# Mutating a nanobody against a bacterial nucleotidyltransferase domain

The target is a bacterial nucleotidyltransferase domain-containing protein. The site spans helices, strands and loops, and combines hydrophobic side chains with charged ones. The binder is a 122-residue nanobody. All structures and binding effects described here are computed predictions, not measurements.

Target sequence: MNPKIQTILSQLKAQLQSLYGDRLVNLILFGSQARGDAVFGSDIDVLVVLTGPVKLGEEIKRTGHIVADLSLKNDEVISCLFMETEHFFNRQGPLLRNIRKEGVIV

Starting nanobody: EVQLVESGGRLVRTGGSLRLSCAASGRTSSINFIGWFRQAPGKEREVVAAIFVGDSKPWHADFVKGRFTISRDNAKNTVYLQMNSLKPEDTAVYYCAAVLAYSSGEGDPWYWGQGTQVTVSS

Modelled complex:
């Protein structure tokens, strides 16, 4: 993972930590950036793991300005998914299997 | 590639305490997540507590918060579950489980122990 991406993720984590407080369990980088096969223009795919109920529309509204500001300042596309921690550990399926296998804790 | 062996499950009274242990061996340096699941009769297996190994951050499910504490002793490759204020609904088989990073296989990355029975009597 290149130093620019590491810096962006550190800044994202700090701002999400401030926003969510104890609700933020962790951030997990996944996809091509986590695998090391990213190309120019690849998104930065991040799973936001939260305690308590996740309502996707509300989480997108809450985080939108943070994600947009970081994306613009760094000329990158940050894509966030949101998930309850219990669902991250309990649910099956190819996406979660891949995230658990290849994901990088931010 | 990793082996997990649970111990410490037994019969205890409501309100009692118990500590479960999970000894890990093999490729323990590759563990990405490790934690405890439980399965009560007729119910699906559910996560109880876990450690995100990358930042050593513990997490506990809401139904055990304040009562159970997960911890890890890296020198012994052992994960513990301290269980206090036990209730009859905590009766289950408790499993240690881990996910390895950098797995080359295409299959499910979870490794499971054999389980240890915890029974909480009224």
């Amino acid at each position: 993972m290149n130093p620019k991406i590491q810096t962006i993720l550190s800044q994202l984590k700090a701002q999400l930590q401030s926003l969510y407080g104890d609700r933020l369990v962790n951030l997990i980088l996944f996809g091509s950036q986590a695998r090391g096969d990213a190309v120019f223009g690849s998104d930065i795919d991040v799973l936001v793991v939260l305690t308590g109920p996740v309502k996707l529309g509300e989480e997108i509204k809450r985080t939108g300005h943070i994600v947009a500001d970081l994306s613009l300042k760094n000329d990158e596309v940050i894509s966030c998914l949101f998930m309850e921690t219990e669902h991250f550990f309990n649910r099956q399926g190819p996406l979660l299997r891949n995230i658990r296998k290849e994901g990088v804790i931010v | 590639e990793v082996q997990l062996v649970e111990s410490g499950g037994r019969l205890v009274r409501t309100g009692g305490s118990l500590r479960l242990s999970c000894a890990a061996s093999g490729r323990t340096s590759s563990i990405n997540f490790i934690g405890w699941f439980r399965q009560a009769p007729g119910k699906e297996r559910e996560v109880v507590a876990a450690i995100f190994v990358g930042d050593s951050k513990p997490w506990h499910a809401d139904f055990v918060k304040g009562r159970f504490t997960i911890s890890r002793d890296n020198a012994k490759n052992t994960v513990y579950l301290q269980m206090n204020s036990l209730k009859p609904e905590d009766t289950a088989v408790y499993y240690c489980a881990a996910v390895l990073a950098y797995s080359s296989g295409e299959g499910d990355p979870w490794y499971w122990g054999q389980g240890t029975q915890v029974t909480v009597s009224s």

Numbering runs sequentially along each chain, not by an antibody scheme. In the starting model, the binder's F33, V47, A50, F52, W59 and W110 surround target F89, while its CDR3 loop lies along target R97, R100 and K101. Each candidate is built from and compared with the reference, meaning the best design so far.

## W59R

Adding W59R to the binder should make binding far weaker. This CDR2 tryptophan rests against target V25, T85, E86 and F89, and the arginine variant cannot be placed with confidence. Arginine could in principle pair with target E86, but that apparently does not make up for a broad aromatic ring.

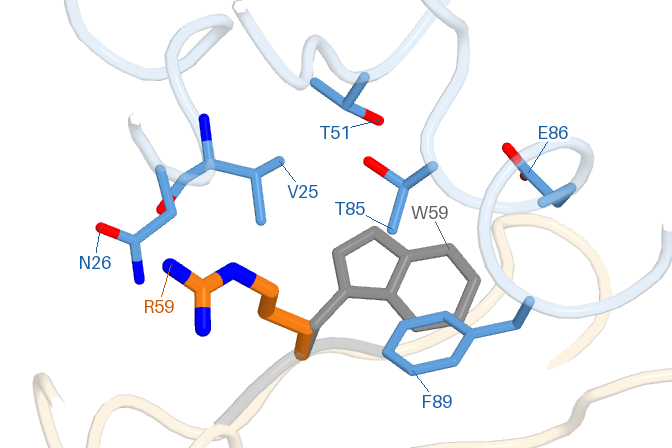
W59R laid onto the reference pose near target V25, T85, E86 and F89, with the old side chain gray, the new one orange and target residues blue. Throughout, dashed lines are the polar contacts of just the one model drawn; the description keeps to bonds found in a majority of the models.

## F33I and A101L

For the F33I and A101L variant, we'd expect binding to be much weaker than the reference's. In CDR1, F33 contacts target I28, F88, F89, R100 and I105, while A101 in CDR3 only grazes target K101. No reliable complex emerges, and either the lost ring or the added bulk could be responsible.

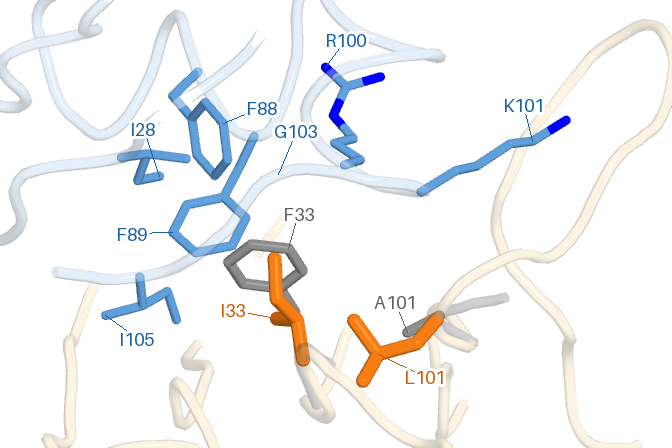
F33I and A101L with target I28, F88, F89, R100, K101 and I105.

## D108R

As a variant of the reference, D108R is predicted to be a far weaker binder. The CDR3 aspartate hardly reaches target R97 and the variant's placement is uncertain, so contacts explain little. Reversing a negative charge beside a basic helix may cause repulsion.

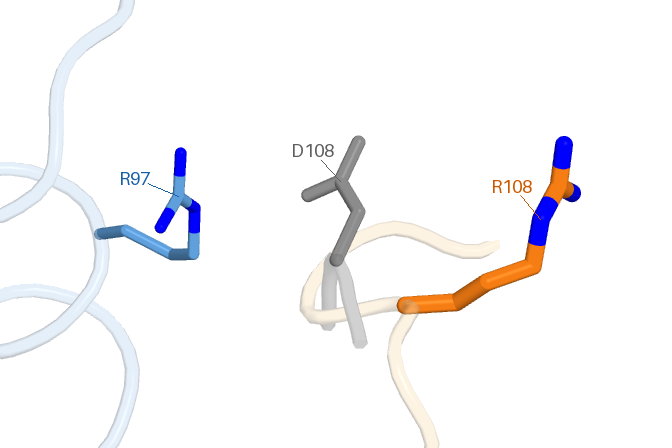
D108R laid onto the reference pose beside target R97.

## P58I and G105R

With P58I and G105R, engagement with the target likely intensifies. CDR2 position 58 has no lasting target contact as either residue, and CDR3 position 105 keeps its backbone hydrogen bond to target K101. Binder K57 actually loses its hydrogen bonds to the backbone of target L24 and V25. The contacts do not explain the gain, and neither mutation can be credited alone. Both carry forward into the new reference.

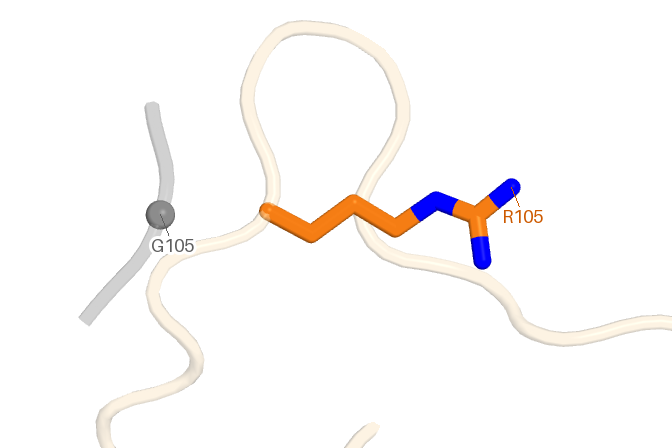
G105R, with no target residue close enough to draw.

## N32R and F33I

Consider N32R with F33I, both in CDR1. Relative to the reference, predicted affinity is sharply lowered. The arginine preserves the asparagine's hydrogen bonds to the backbone of target R100 and G103, but the isoleucine retains only target F88 from the ring's partners. Binder F52 also slips off target N26, while K57 regains its bond to target L24. Poorer hydrophobic packing is a plausible cause.

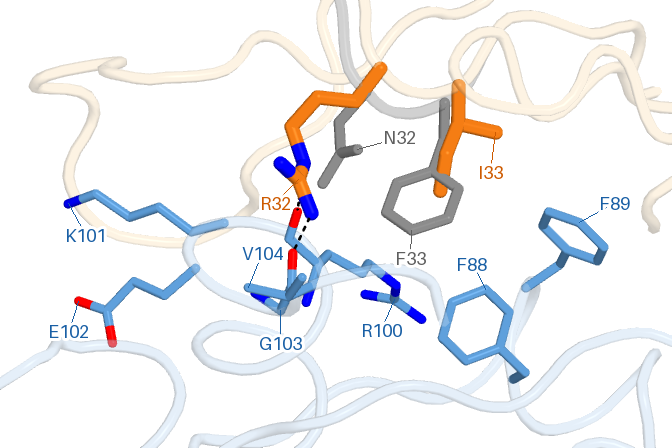
N32R and F33I with target F88, F89, R100 and G103.

## F33V and Y102F

The F33V and Y102F mutant is predicted to be strongly affinity-reducing. Valine is much smaller than the ring that meets target F88 and F89. In CDR3, Y102 bonds backbone to backbone with target K101, leans on E102 and hydrogen-bonds to the backbone of A34. Phenylalanine lacks the hydroxyl for that last interaction. Without a trustworthy model of the variant, either loss could matter.

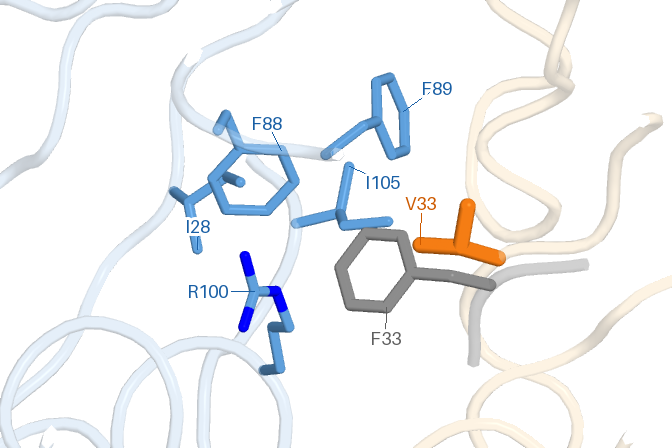
F33V among target I28, F88, F89, R100 and I105.

## S30G and F33I

Adding S30G and F33I should make binding weaker. CDR1 position 30 makes no stable contact before or after. The isoleucine holds target F88 and F89 but gives up I28, R100 and I105, though binder K57 recovers its bond to target L24. A shorter, branched side chain seems to fill this space incompletely.

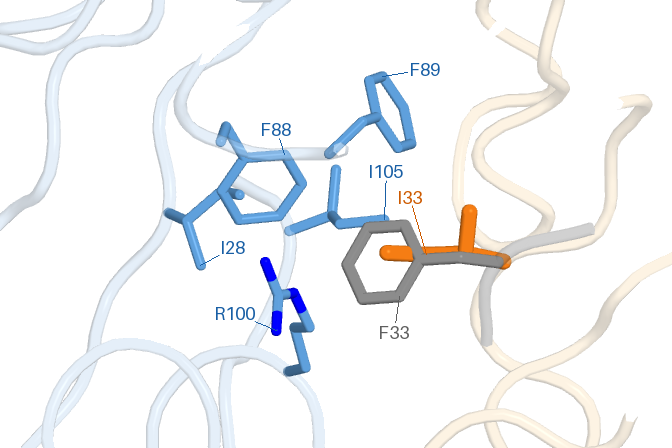
F33I among target I28, F88, F89, R100 and I105.

## F33D and G107A

For the F33D and G107A variant, we'd expect much weaker binding than the reference's. G107 in CDR3 only brushes target R97, and the variant has no dependable bound arrangement. Burying an aspartate against target F88 and F89 is probably costly, although the alanine may contribute too.

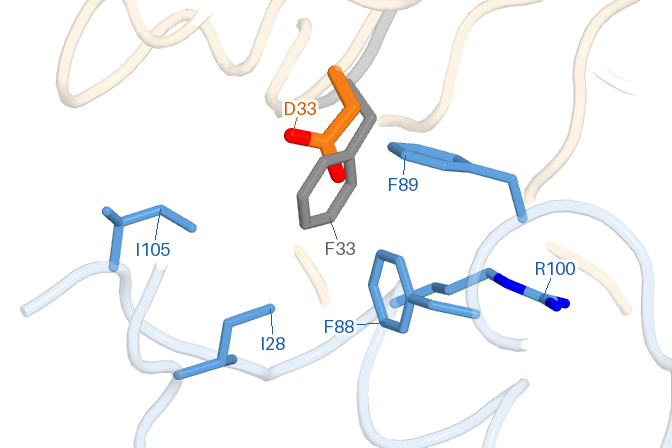
F33D laid onto the reference pose among target I28, F88, F89, R100 and I105.

## K57M

As a variant of the reference, K57M is modelled as a far weaker binder. The CDR2 lysine lies against target V25, whereas methionine only skims V25 and N26. Binder D62 also ceases to sit close to the similarly charged target E86, which should ordinarily help. These small shifts do not account for so large a drop.

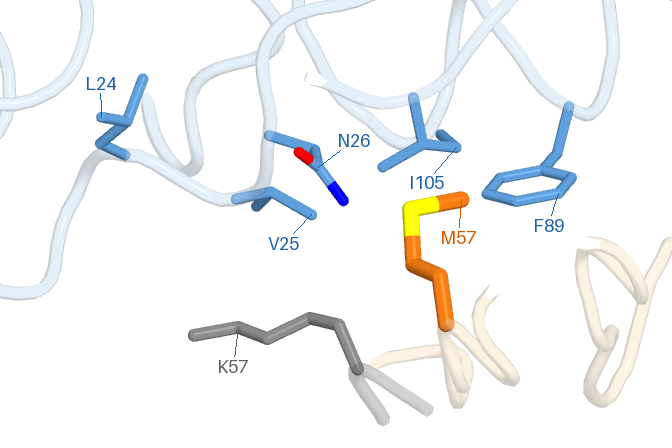
K57M near target L24, V25 and N26.

## D55P

The D55P variant's engagement with the target likely fades sharply. This CDR2 aspartate forms a salt bridge with target K13, hydrogen-bonds to N26 and touches I105. Proline keeps only the I105 contact. Binder N32, F33 and V99 all lose interactions with target R100, although N32 gains target I105 and K57 bonds to target L24. Besides removing a charge, the rigid proline may shift how the nanobody sits.

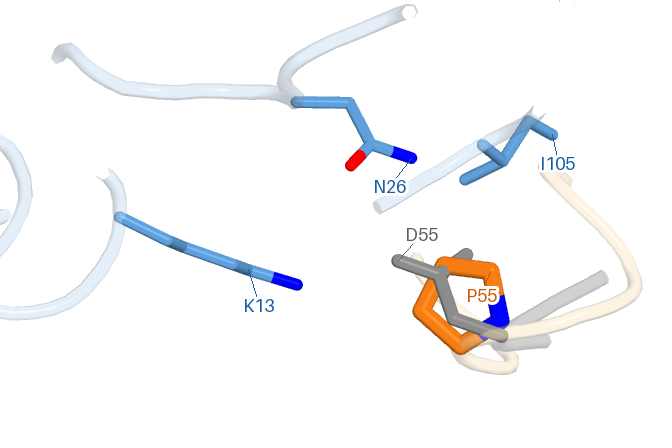
D55P with target K13, N26 and I105.

## Y102D and G107Q

Consider Y102D with G107Q. Predicted affinity is about level with the reference's, and neither mutation is kept. The aspartate loses the tyrosine's contacts with target A34 and E102 but preserves the backbone bond to K101. The glutamine finds no steady partner. At binder position 102, the backbone may matter more than the side chain.

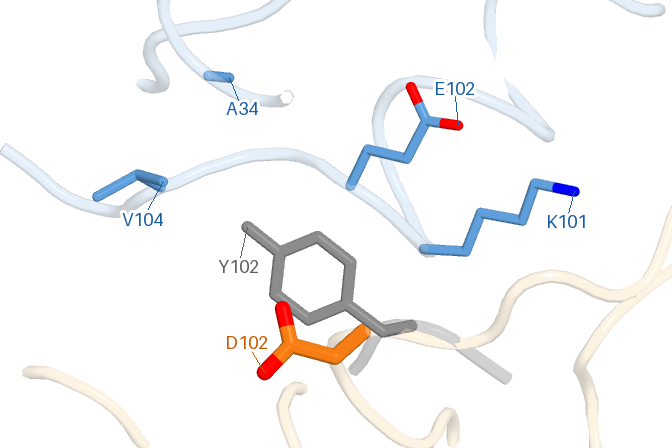
Y102D with target A34, K101, E102 and V104.

## A101F and D108T

The A101F and D108T mutant is computed to be strongly affinity-reducing. Both original CDR3 residues are marginal contacts, A101 with target K101 and D108 now with target Q92, and the variant does not settle convincingly on the target. Crowding, lost negative charge or an altered loop shape are all possible causes.

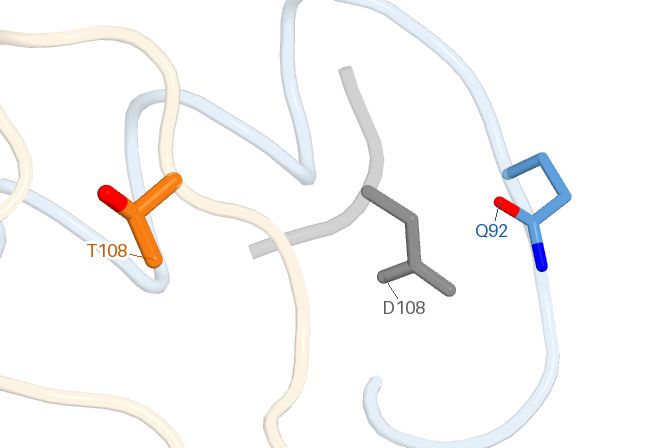
D108T laid onto the reference pose beside target Q92.

## A101Y and W110S

Adding A101Y and W110S should make binding far weaker. In CDR3, W110 covers target F89 and R100, a surface serine is too small to match. Tyrosine meanwhile adds bulk where alanine just reached target K101. The resulting complex is too uncertain to separate these effects.

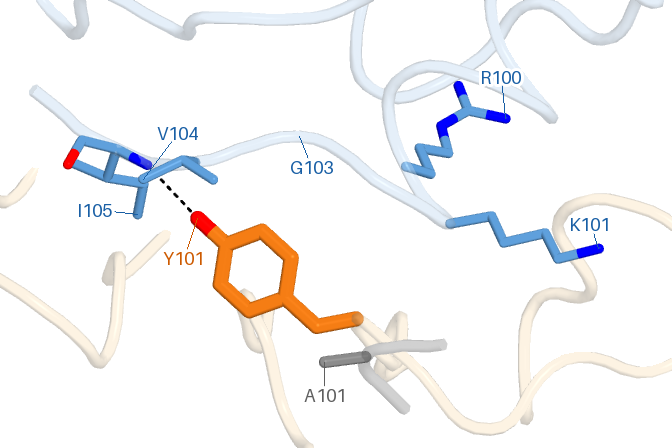
A101Y near target R100, K101, G103, V104 and I105.

## G107Y

For the G107Y variant, we'd expect binding on par with the reference's, so it is not carried forward. The glycine's faint contact with target R97 becomes a backbone hydrogen bond, while binder R105 loses its own to target K101. The changes may cancel, and there seems to be room for a large side chain here.

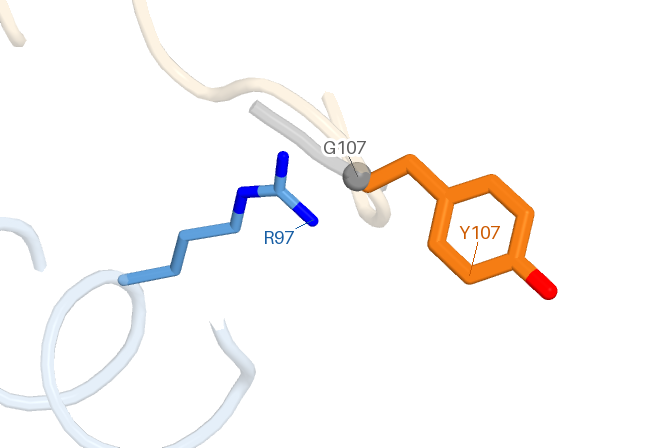
G107Y beside target R97.

## F33W and F52W

With F33W and F52W, the nanobody is predicted to be a much weaker binder. In CDR2, F52 contacts target V25, N26, F88, F89 and I105, sharing much of that patch with binder F33. No credible placement is found for the variant. Tryptophans keep the aromatic character but may be too large to fit together.

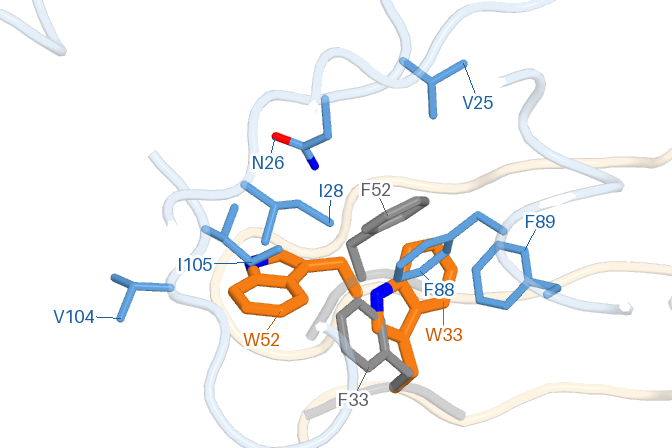
F33W and F52W laid onto the reference pose near target V25, N26, I28, F88, F89 and I105.

## P109D

The P109D variant's engagement with the target likely intensifies greatly. The CDR3 proline rests against target R97. Aspartate keeps that contact, adds target K101 and forms a salt bridge with R100. Binder N32 also gains a hydrogen bond to the backbone of target K101, while F33 loses target I105. A negative charge amid these basic side chains is the probable source of the gain. This candidate becomes the reference.

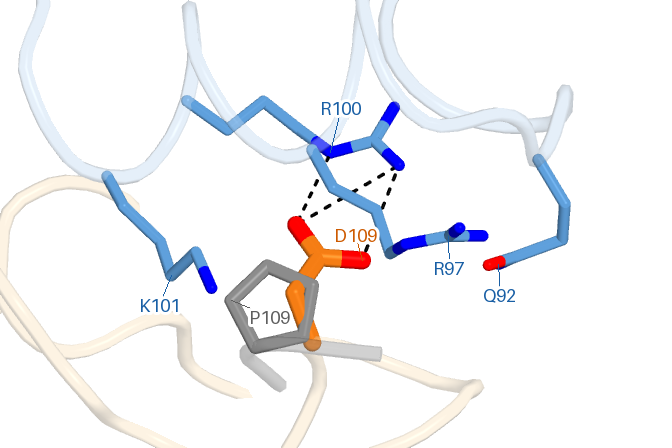
P109D with target Q92, R97, R100 and K101.

## F33W and K57L

Consider F33W with K57L. Relative to the new reference, expected affinity is greatly lowered. Binder F33 now sits against target F88, F89 and R100, and K57 lightly touches target L24, V25 and N26. The variant's position is unresolved. An oversized ring is again a possible cause, but so is losing the lysine.

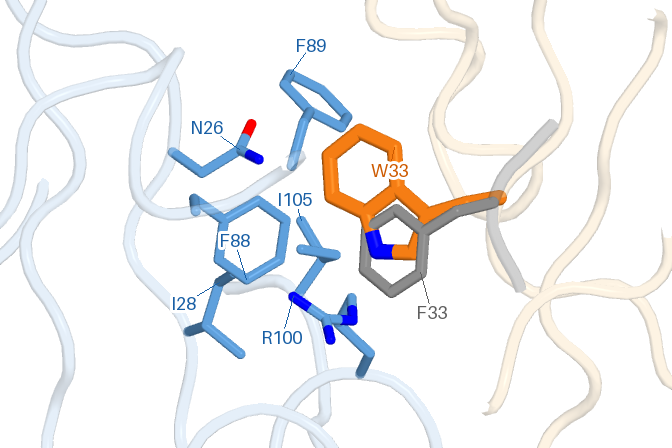
F33W among target I28, F88, F89, R100 and I105.

## F33I and K57R

The F33I and K57R mutant is predicted to be strongly affinity-reducing. Isoleucine keeps target F88 and R100 but loses F89. Arginine bonds to the backbone of target V25 and lies against N26, yet approaches the positive K13. Binder D55 loses its bond to target N26, and binder N32 and D109 lose interactions with target K101. The new contacts apparently cannot offset these costs.

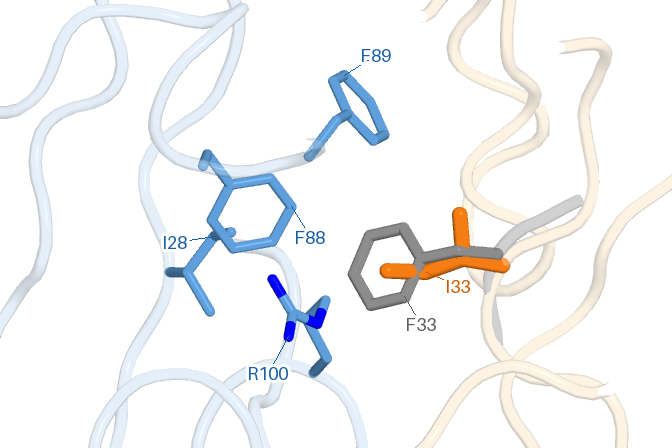
F33I with target I28, F88, F89 and R100.

## G54N and V99F

Adding G54N and V99F should make binding far weaker. CDR2 position 54 scarcely meets target I105 either way. In CDR3, phenylalanine adds target R97 to the valine's contacts with R100 and K101. Binder R105 gains a backbone bond to target R97, and D109 switches its salt bridge from target R100 to R97. The larger ring may push the loop out of a better arrangement, though its effect is not isolated.

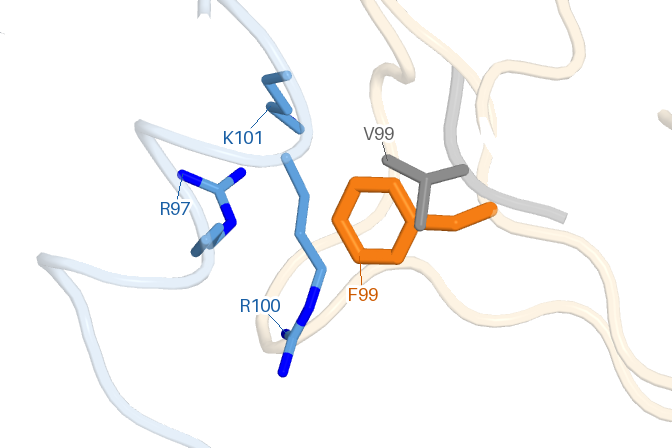
V99F with target R97, R100 and K101.

## The resulting design: P58I, G105R and P109D

The best design overall carries P58I, G105R and P109D. It is predicted to bind far better than the start, and its interface is modelled with confidence.

Final sequence: EVQLVESGGRLVRTGGSLRLSCAASGRTSSINFIGWFRQAPGKEREVVAAIFVGDSKIWHADFVKGRFTISRDNAKNTVYLQMNSLKPEDTAVYYCAAVLAYSSREGDDWYWGQGTQVTVSS

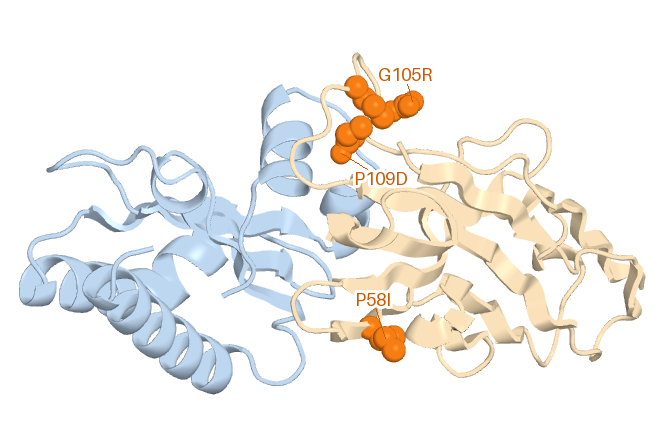
The final complex, with the target pale blue, the binder pale orange and the side chains that differ from the start as orange spheres.

## What this target wants from a binder

The predictions favor a closely fitted aromatic core around target F89, built from binder F33, F52, W59 and W110 and supported by F37, V47 and A50. Phenylalanine looks best at position 33: every candidate with a smaller, larger or charged residue there fares worse, although each also carries another mutation.

Beside that core, they favor negative charge facing target R97, R100 and K101. The clearest gain comes from binder D109, which pairs with target R100, and neighboring D108 appears worth keeping. At the other edge, they favor aspartate at binder position 55, bonded to target N26, and lysine at 57. Binder N32 and Y102 supply hydrogen bonds to the target's backbone, while I58 and R105 help as a pair for unclear reasons.

Binder positions 102 and 107 seem to allow variation. The predictions argue against shrinking or charging the core aromatics, and against proline at 55 or arginine at 108. More tentatively, because these changes never appear alone, they also disfavor extra bulk at 33, 52, 99 and 101.